# Minibinder mutations against a Lachnospiraceae HTH araC/xylS-type domain-containing protein

Target sequence: MLQMLDSHDNSLRLLGGMYWILETLIRTSSRRKPPKTGNLQEFYIHEAQMYIERHYNQNITVAQLANWCNLDRSYFGKIFKDTVLVTPQEYIIRYRINVACDLLKDTDLSIGDISAQVGYDNQLHFSRAFKKVMGISPRDWKKRNRIPAMTDSKE

Starting binder: MSEEIKKKFEKLLEKLQDAMYKAYKKSFEAGRKGGRKAFRKEYAGVIKAREKAEKELKKFLKKNKVKMSEKEIKETLALVYYFGWQGASQ

This is the structural model for those sequences.
């Protein structure tokens, strides 16, 4: 089905009982001006990234991402890594750490509170993941990246 | 499936695709004007449109006693979402 959507014109033999649904949707899409072929894999990656942005602070799994995209888990993992160049699980970890960096820089939240806000069940797991991604601990990263003249001089 | 119900189903699919197109287009336009943050804010509308499309499809199937498997329903919705996204990304 995926290759049919990207490369096939109006032949619907591959869908069997679903071909008139696909034909209807193609016809509707074509009325908005000649459509440029969009990469279906590009769409699925976009949808997965949007799901992660909404749910990163919750317990999400690769299976949930695949289901959101209506794909089997193995295929989803493959196209995600081929496109984003990291696994979905690694992408989630990096996303959480990037949000944590913003919180460390912009707020006075404790390391424990930040870890909970970005979806870790305890601070030790967070600190390990943070150091693995950033190369230094969250505490050391915060020390390097806050503006001392504005924040630290008054405390 | 009767020809009358098939015609109604085709009109539903057109309506759902158009709703998805509008939702994606609004989020992309927000992103062009206000950056990533504005895009994220408007993307909530896409999520709601996906949920509404699924509810409307399932309601139609039940009302008209159209038999579709869960796999077929998911595939139909995936196509509705994709073509809406594709049209809006032009």
């Amino acid at each position: 089905m995926l290759q049919m959507l990207d490369s096939h014109d109006n032949s619907l033999r591959l869908l069997g009982g679903m071909y008139w649904i696909l034909e209807t949707l193609i016809r509707t899409s074509s009325r908005r001006k000649p459509p440029k072929t969009g990469n279906l894999q590009e769409f699925y990656i976009h949808e997965a990234q949007m799901y992660i942005e909404r749910h990163y602070n919750q317990n999400i799994t690769v299976a949930q991402l695949a289901n959101w995209c209506n794909l089997d888990r193995s295929y989803f993992g493959k196209i995600f890594k081929d496109t984003v160049l990291v696994t979905p699980q690694e992408y989630i970890i990096r996303y959480r750490i990037n949000v944590a960096c913003d919180l460390l820089k912009d707020t006075d939240l404790s390391i424990g509170d930040i870890s909970a806000q970005v979806g870790y069940d305890n601070q030790l797991h967070f600190s390990r993941a943070f150091k693995k991604v950033m190369g230094i601990s969250p505490r050391d990263w915060k020390k390097r990246n806050r503006i001392p003249a504005m924040t630290d001089s008054k405390e | 499936m009767s020809e009358e119900i098939k015609k109604k189903f085709e009109k539903l699919l057109e309506k759902l695709q158009d709703a998805m197109y509008k939702a994606y287009k609004k989020s992309f336009e927000a992103g062009r004007k206000g950056g990533r943050k504005a895009f994220r804010k408007e993307y909530a509308g896409v999520i709601k449109a996906r949920e509404k499309a699924e509810k409307e499809l399932k309601k139609f199937l039940k009302k008209n006693k159209v038999k579709m498997s869960e796999k077929e329903i998911k595939e139909t919705l995936a196509l509705v979402y994709y073509f809406g996204w594709q049209g809006a990304s032009q």

All structures and binding outcomes here came from prediction, not measurement.

## I47E

Binder I47, on helix 2, lay against target R54 and W68. With glutamate there, predicted affinity was essentially unchanged, and the mutation was not kept. The new carboxylate formed a salt bridge with R54 but left W68, so gain and loss may have cancelled.

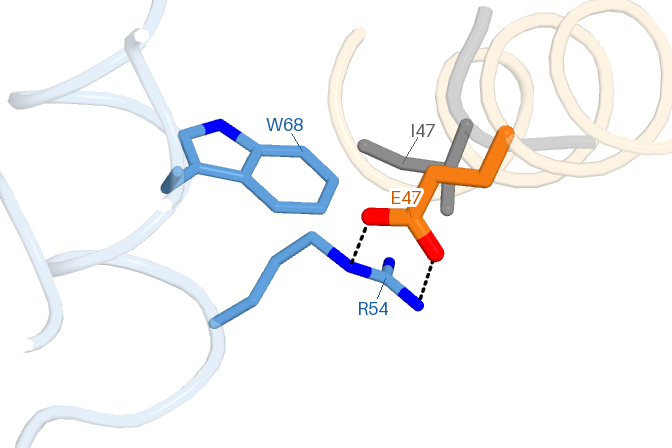
I47E near target R54 and W68, with the old side chain gray, the new one orange and target residues blue. These views use one predicted model apiece and draw its polar contacts as dashes; the discussion ignores those that don't recur across predictions.

## F83L

On binder helix 3, F83 contacted target L22, L25, I26 and S29. The leucine mutant came out level in the prediction and was set aside. It retained only L25 and S29, but binder L13 now also reached L25, perhaps compensating.

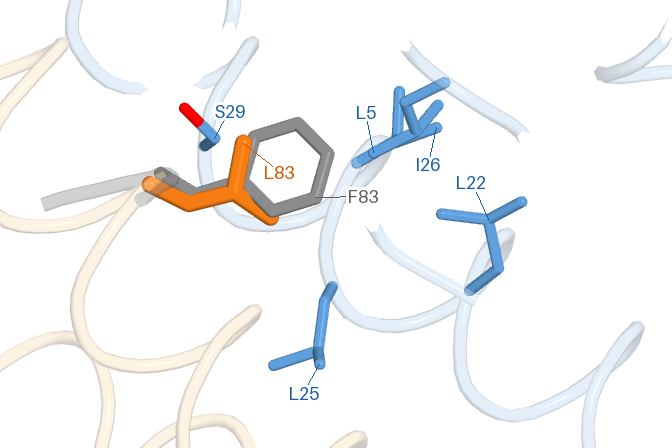
F83L beside target L22, L25, I26 and S29.

## E75R

Binder E75, on helix 3, rested on target M1. Reversing its charge left predicted affinity about the same, so glutamate stayed. Arginine lay against target L14 and L15 instead, suggesting that packing mattered more than charge here.

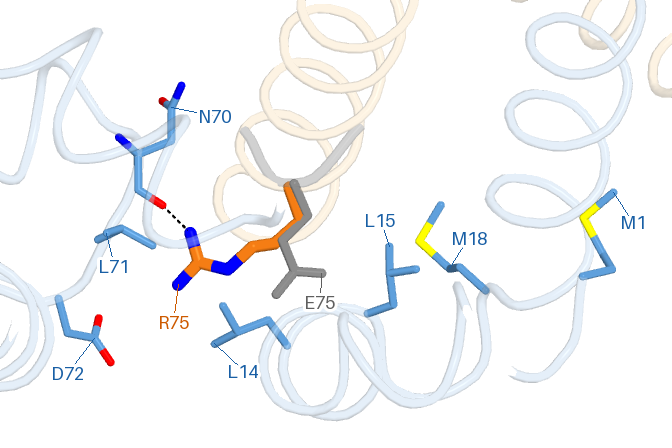
E75R near target M1, L14 and L15.

## F39L

F39, on binder helix 2, pressed against target M50. Leucine raised predicted affinity greatly, making this the best design so far. It still touched M50, while binder Y24 gained packing on target E47 and binder F28 on target H46. A backbone hydrogen bond also appeared between binder R40 and target R54, although binder K74 lost its bond to target N67. The smaller side chain may have let its neighbors settle closer.

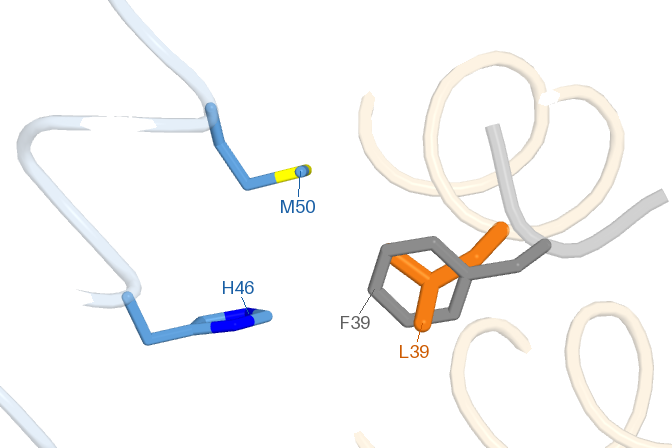
F39L beside target H46 and M50.

## L13V/R50F/E75K

On the F39L design, binder L13 in helix 1 touched target I21 and T24. Binder R50, in helix 2, formed a salt bridge with target E47, lay against target W68 and hydrogen-bonded to its backbone. Binder E75 only grazed the target.

The mutant fell far behind in the prediction and was dropped. No reliable binding arrangement emerged. Phenylalanine cannot reproduce arginine's polar bonds, but the individual effects could not be separated.

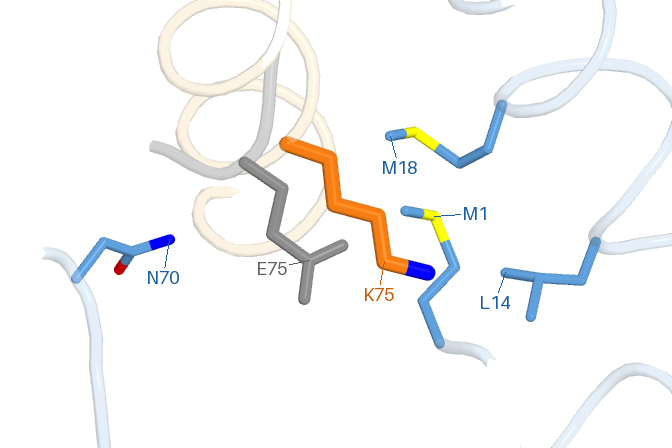
E75K near target M1, M18 and N70, with the designs superimposed.

## K6L/F83V/Q86F

Binder K6, on helix 1, lay on target W20, and binder F83 met target L22, L25 and I26. Binder Q86, on helix 3, brushed target S29, P34 and P35.

Predicted affinity was much lower, and the mutations were discarded. The binder's placement was uncertain. Valine may have underfilled the hydrophobic patch, or phenylalanine crowded the proline loop.

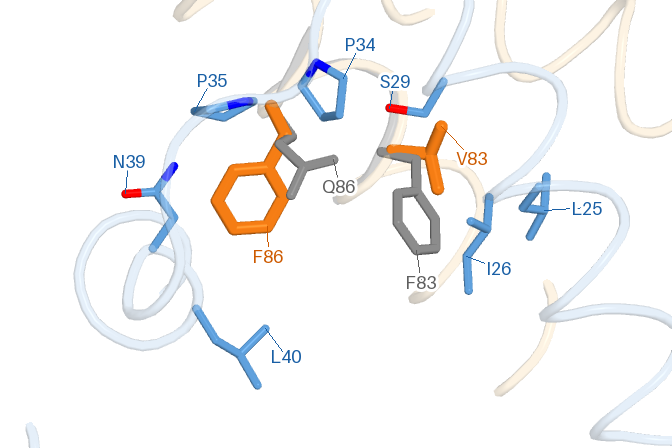
F83V and Q86F near target L25, I26, P34 and P35, with the designs superimposed.

## K6Y/A44W/W85K

Binder K6 contacted target W20, while A44 on helix 2 scarcely reached target R54. W85, on binder helix 3, spread across target N39, E42, F43 and H46.

This combination also came out far behind in the prediction and was not retained. Without a dependable model of the complex, the loss of W85's broad ring and the added bulk at 44 were only possible explanations.

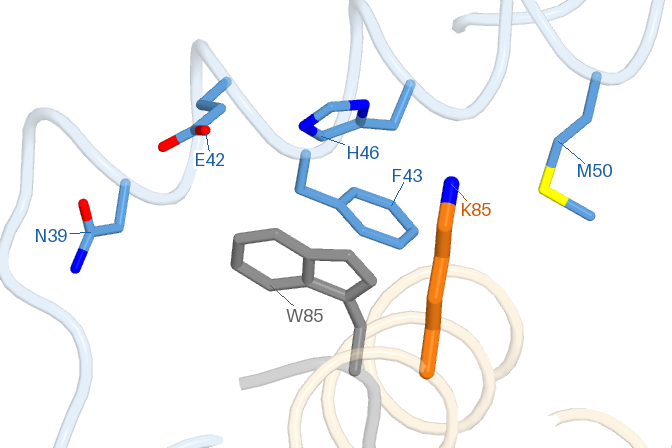
W85K beside target N39, E42, F43 and H46.

## K6R/R50D/Y82F

These mutations replaced binder K6 at target W20, binder R50 at target E47 and W68, and binder Y82, which lay on target N39, L40 and F43 from helix 3.

Predicted affinity dropped sharply, leaving F39L the best design so far. The mutant found no convincing position on the target. Aspartate could have repelled target E47, though it was not tested alone.

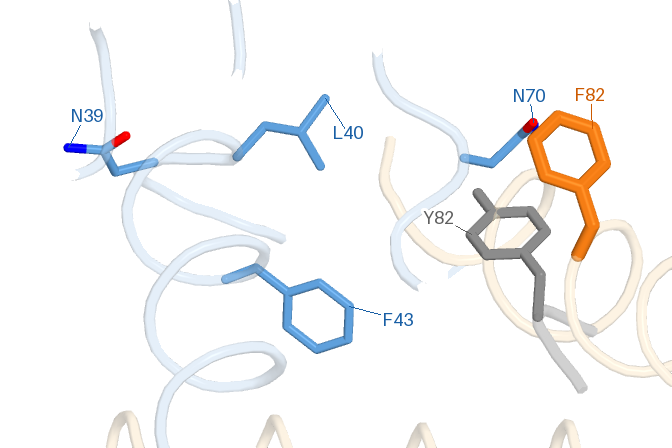
Y82F beside target N39, L40 and F43.

## Y81M

Binder Y81, on helix 3, made only glancing contact with target F43. Methionine made no appreciable difference to predicted affinity and was not adopted. The flexible side chain settled against F43, but binder K6 left target W20 and binder R40 left target R54, possibly offsetting the gain.

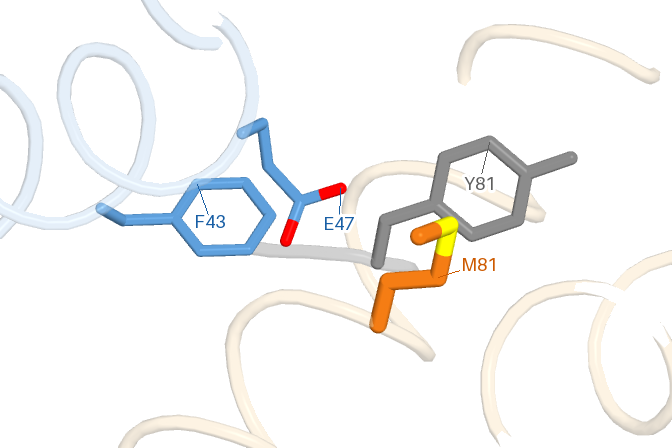
Y81M near target F43 and E47.

## E72A

E72, on binder helix 3, lay against target M18. The alanine mutant came out behind in the prediction, so glutamate remained. Alanine hardly reached M18, suggesting that the longer side chain supplied useful packing. The R40 backbone bond to target R54 also disappeared, but Y81M had lost it without a net cost.

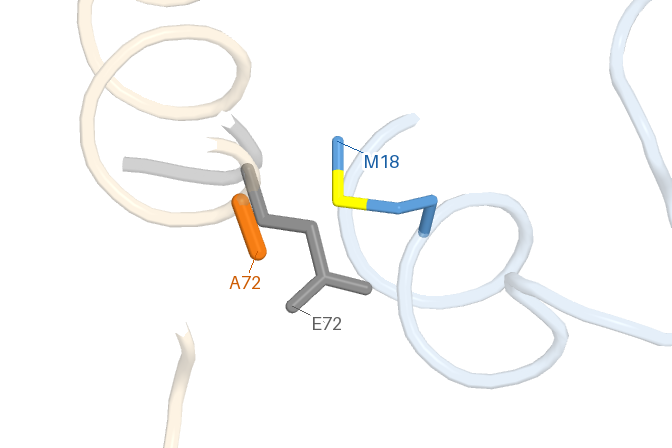
E72A beside target M18.

## Q86A

Binder Q86 lightly touched target S29, P34 and P35. Shortening it to alanine gave much lower predicted affinity, and the mutation was dropped. Only a faint P35 contact remained. Farther away, binder R40 left target R54 and binder Y43 lost packing on target E47, while other contacts formed. These shifts did not clearly explain so large a loss.

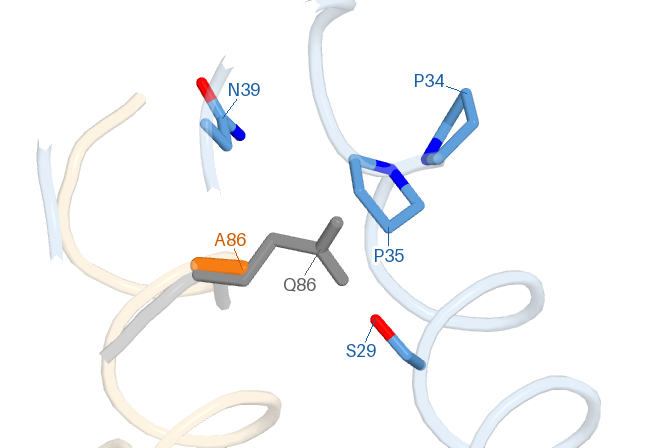
Q86A near target S29, P34 and P35.

## R50V/T76W/Y82M

Binder R50 bridged target E47 and W68, T76 on helix 3 touched target I21, and Y82 covered target N39, L40 and F43.

The prediction put this mutant far behind, and it was abandoned. Its binding geometry was unresolved. As with phenylalanine and aspartate, valine at 50 removed the salt bridge, a plausible shared cause, although the accompanying mutations could have been responsible.

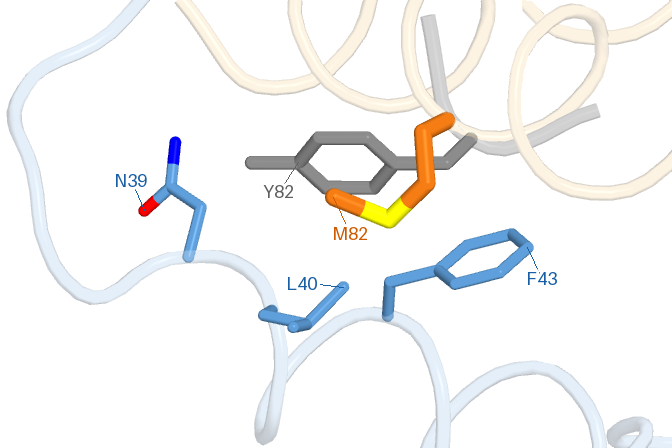
Y82M beside target N39, L40 and F43, with the designs superimposed.

## F9L/I47E/T76I

Binder F9, on helix 1, contacted target W20 and I21. Binder I47 lay on target R54 and W68, and binder T76 on target I21.

Together the mutations came out ahead in the prediction and joined F39L in the best design so far. Binder L9 kept only W20, while the more hydrophobic I76 covered target M18 as well as I21. Binder E47 retained the R54 and W68 packing, formed a salt bridge with R54 and hydrogen-bonded to target H55. Nearby, binder Y43 gained a hydrogen bond to W68. Both packing and polar pairing may have helped, but no single mutation could be credited; I47E alone had been neutral on the starting binder.

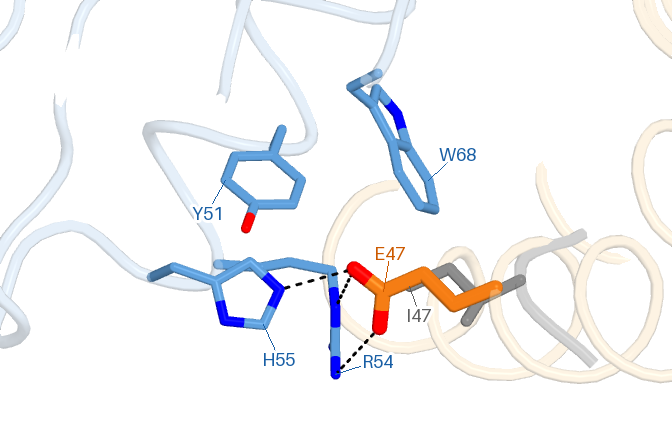
I47E among target Y51, R54, H55 and W68.

## Y24R

Binder Y24, on helix 1, lay against target E47 and hydrogen-bonded to it. With arginine, predicted affinity was lower, so tyrosine stayed. The binder sat differently on the target, and R24 merely skimmed target H46 and Q49 rather than pairing with the glutamate. Tyrosine's rigid ring and hydroxyl probably fitted better than a flexible positive charge.

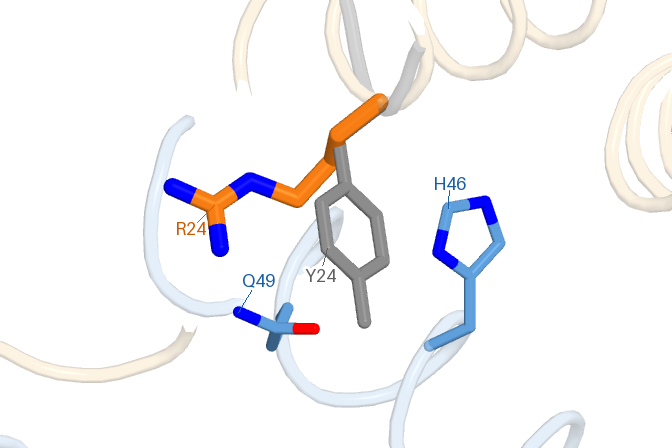
Y24R near target H46 and Q49, with the designs superimposed.

## L13D

Binder L13 rested on target I21. Aspartate put the mutant far behind in the prediction and was not kept. It lay against target L25 instead, probably an unfavorable hydrophobic setting for a carboxylate. Along helix 1, binder E10 lost target W20, E14 lost its hydrogen bond to target T28, and Y21 left target R31.

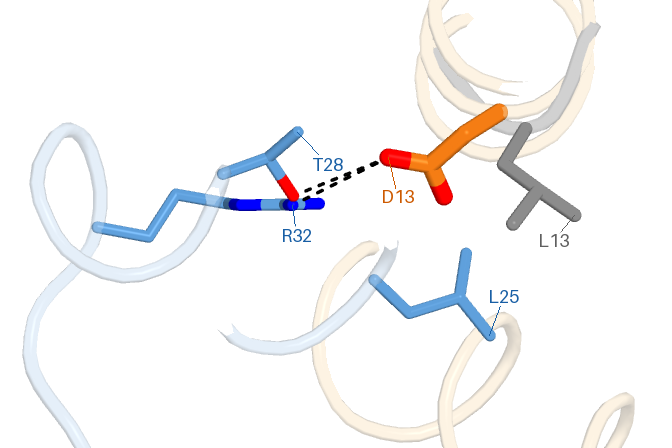
L13D near target L25, T28 and R32, with the designs superimposed.

## What the predictions favored

The best design overall was F9L/F39L/I47E/T76I, with much higher predicted affinity than the start and a reliably modelled interface.

Final binder: MSEEIKKKLEKLLEKLQDAMYKAYKKSFEAGRKGGRKALRKEYAGVEKAREKAEKELKKFLKKNKVKMSEKEIKEILALVYYFGWQGASQ

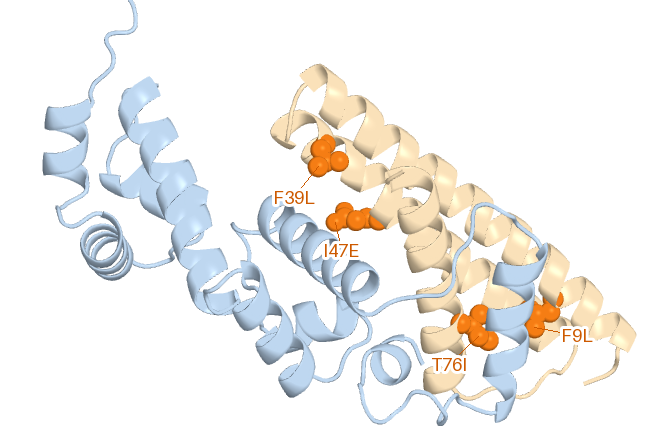
The final complex, with the target pale blue, the binder pale orange and the mutated side chains as orange spheres.

The predictions favored hydrophobic cover for the target helix spanning M18 to I26, supplied by binder L9, L13, I76, L79 and F83. Leucine could substitute at 83, and binder 72 was better as glutamate than alanine. Binder Y82 and W85 provided aromatic surfaces around target F43, though neither was tested alone.

At target M50, leucine was strongly preferred to phenylalanine at binder 39. The surrounding polar surface was matched by binder Y24, Y43 and R50 at target E47, binder R36 and R40 at target E53, and binder E47 at target R54 and H55.

The predictions argued against aspartate at binder 13, arginine at 24, and alanine at 72 or 86, even though Q86 had looked peripheral. They also counselled caution in replacing binder K6 or R50, since every combination that did so fell far behind.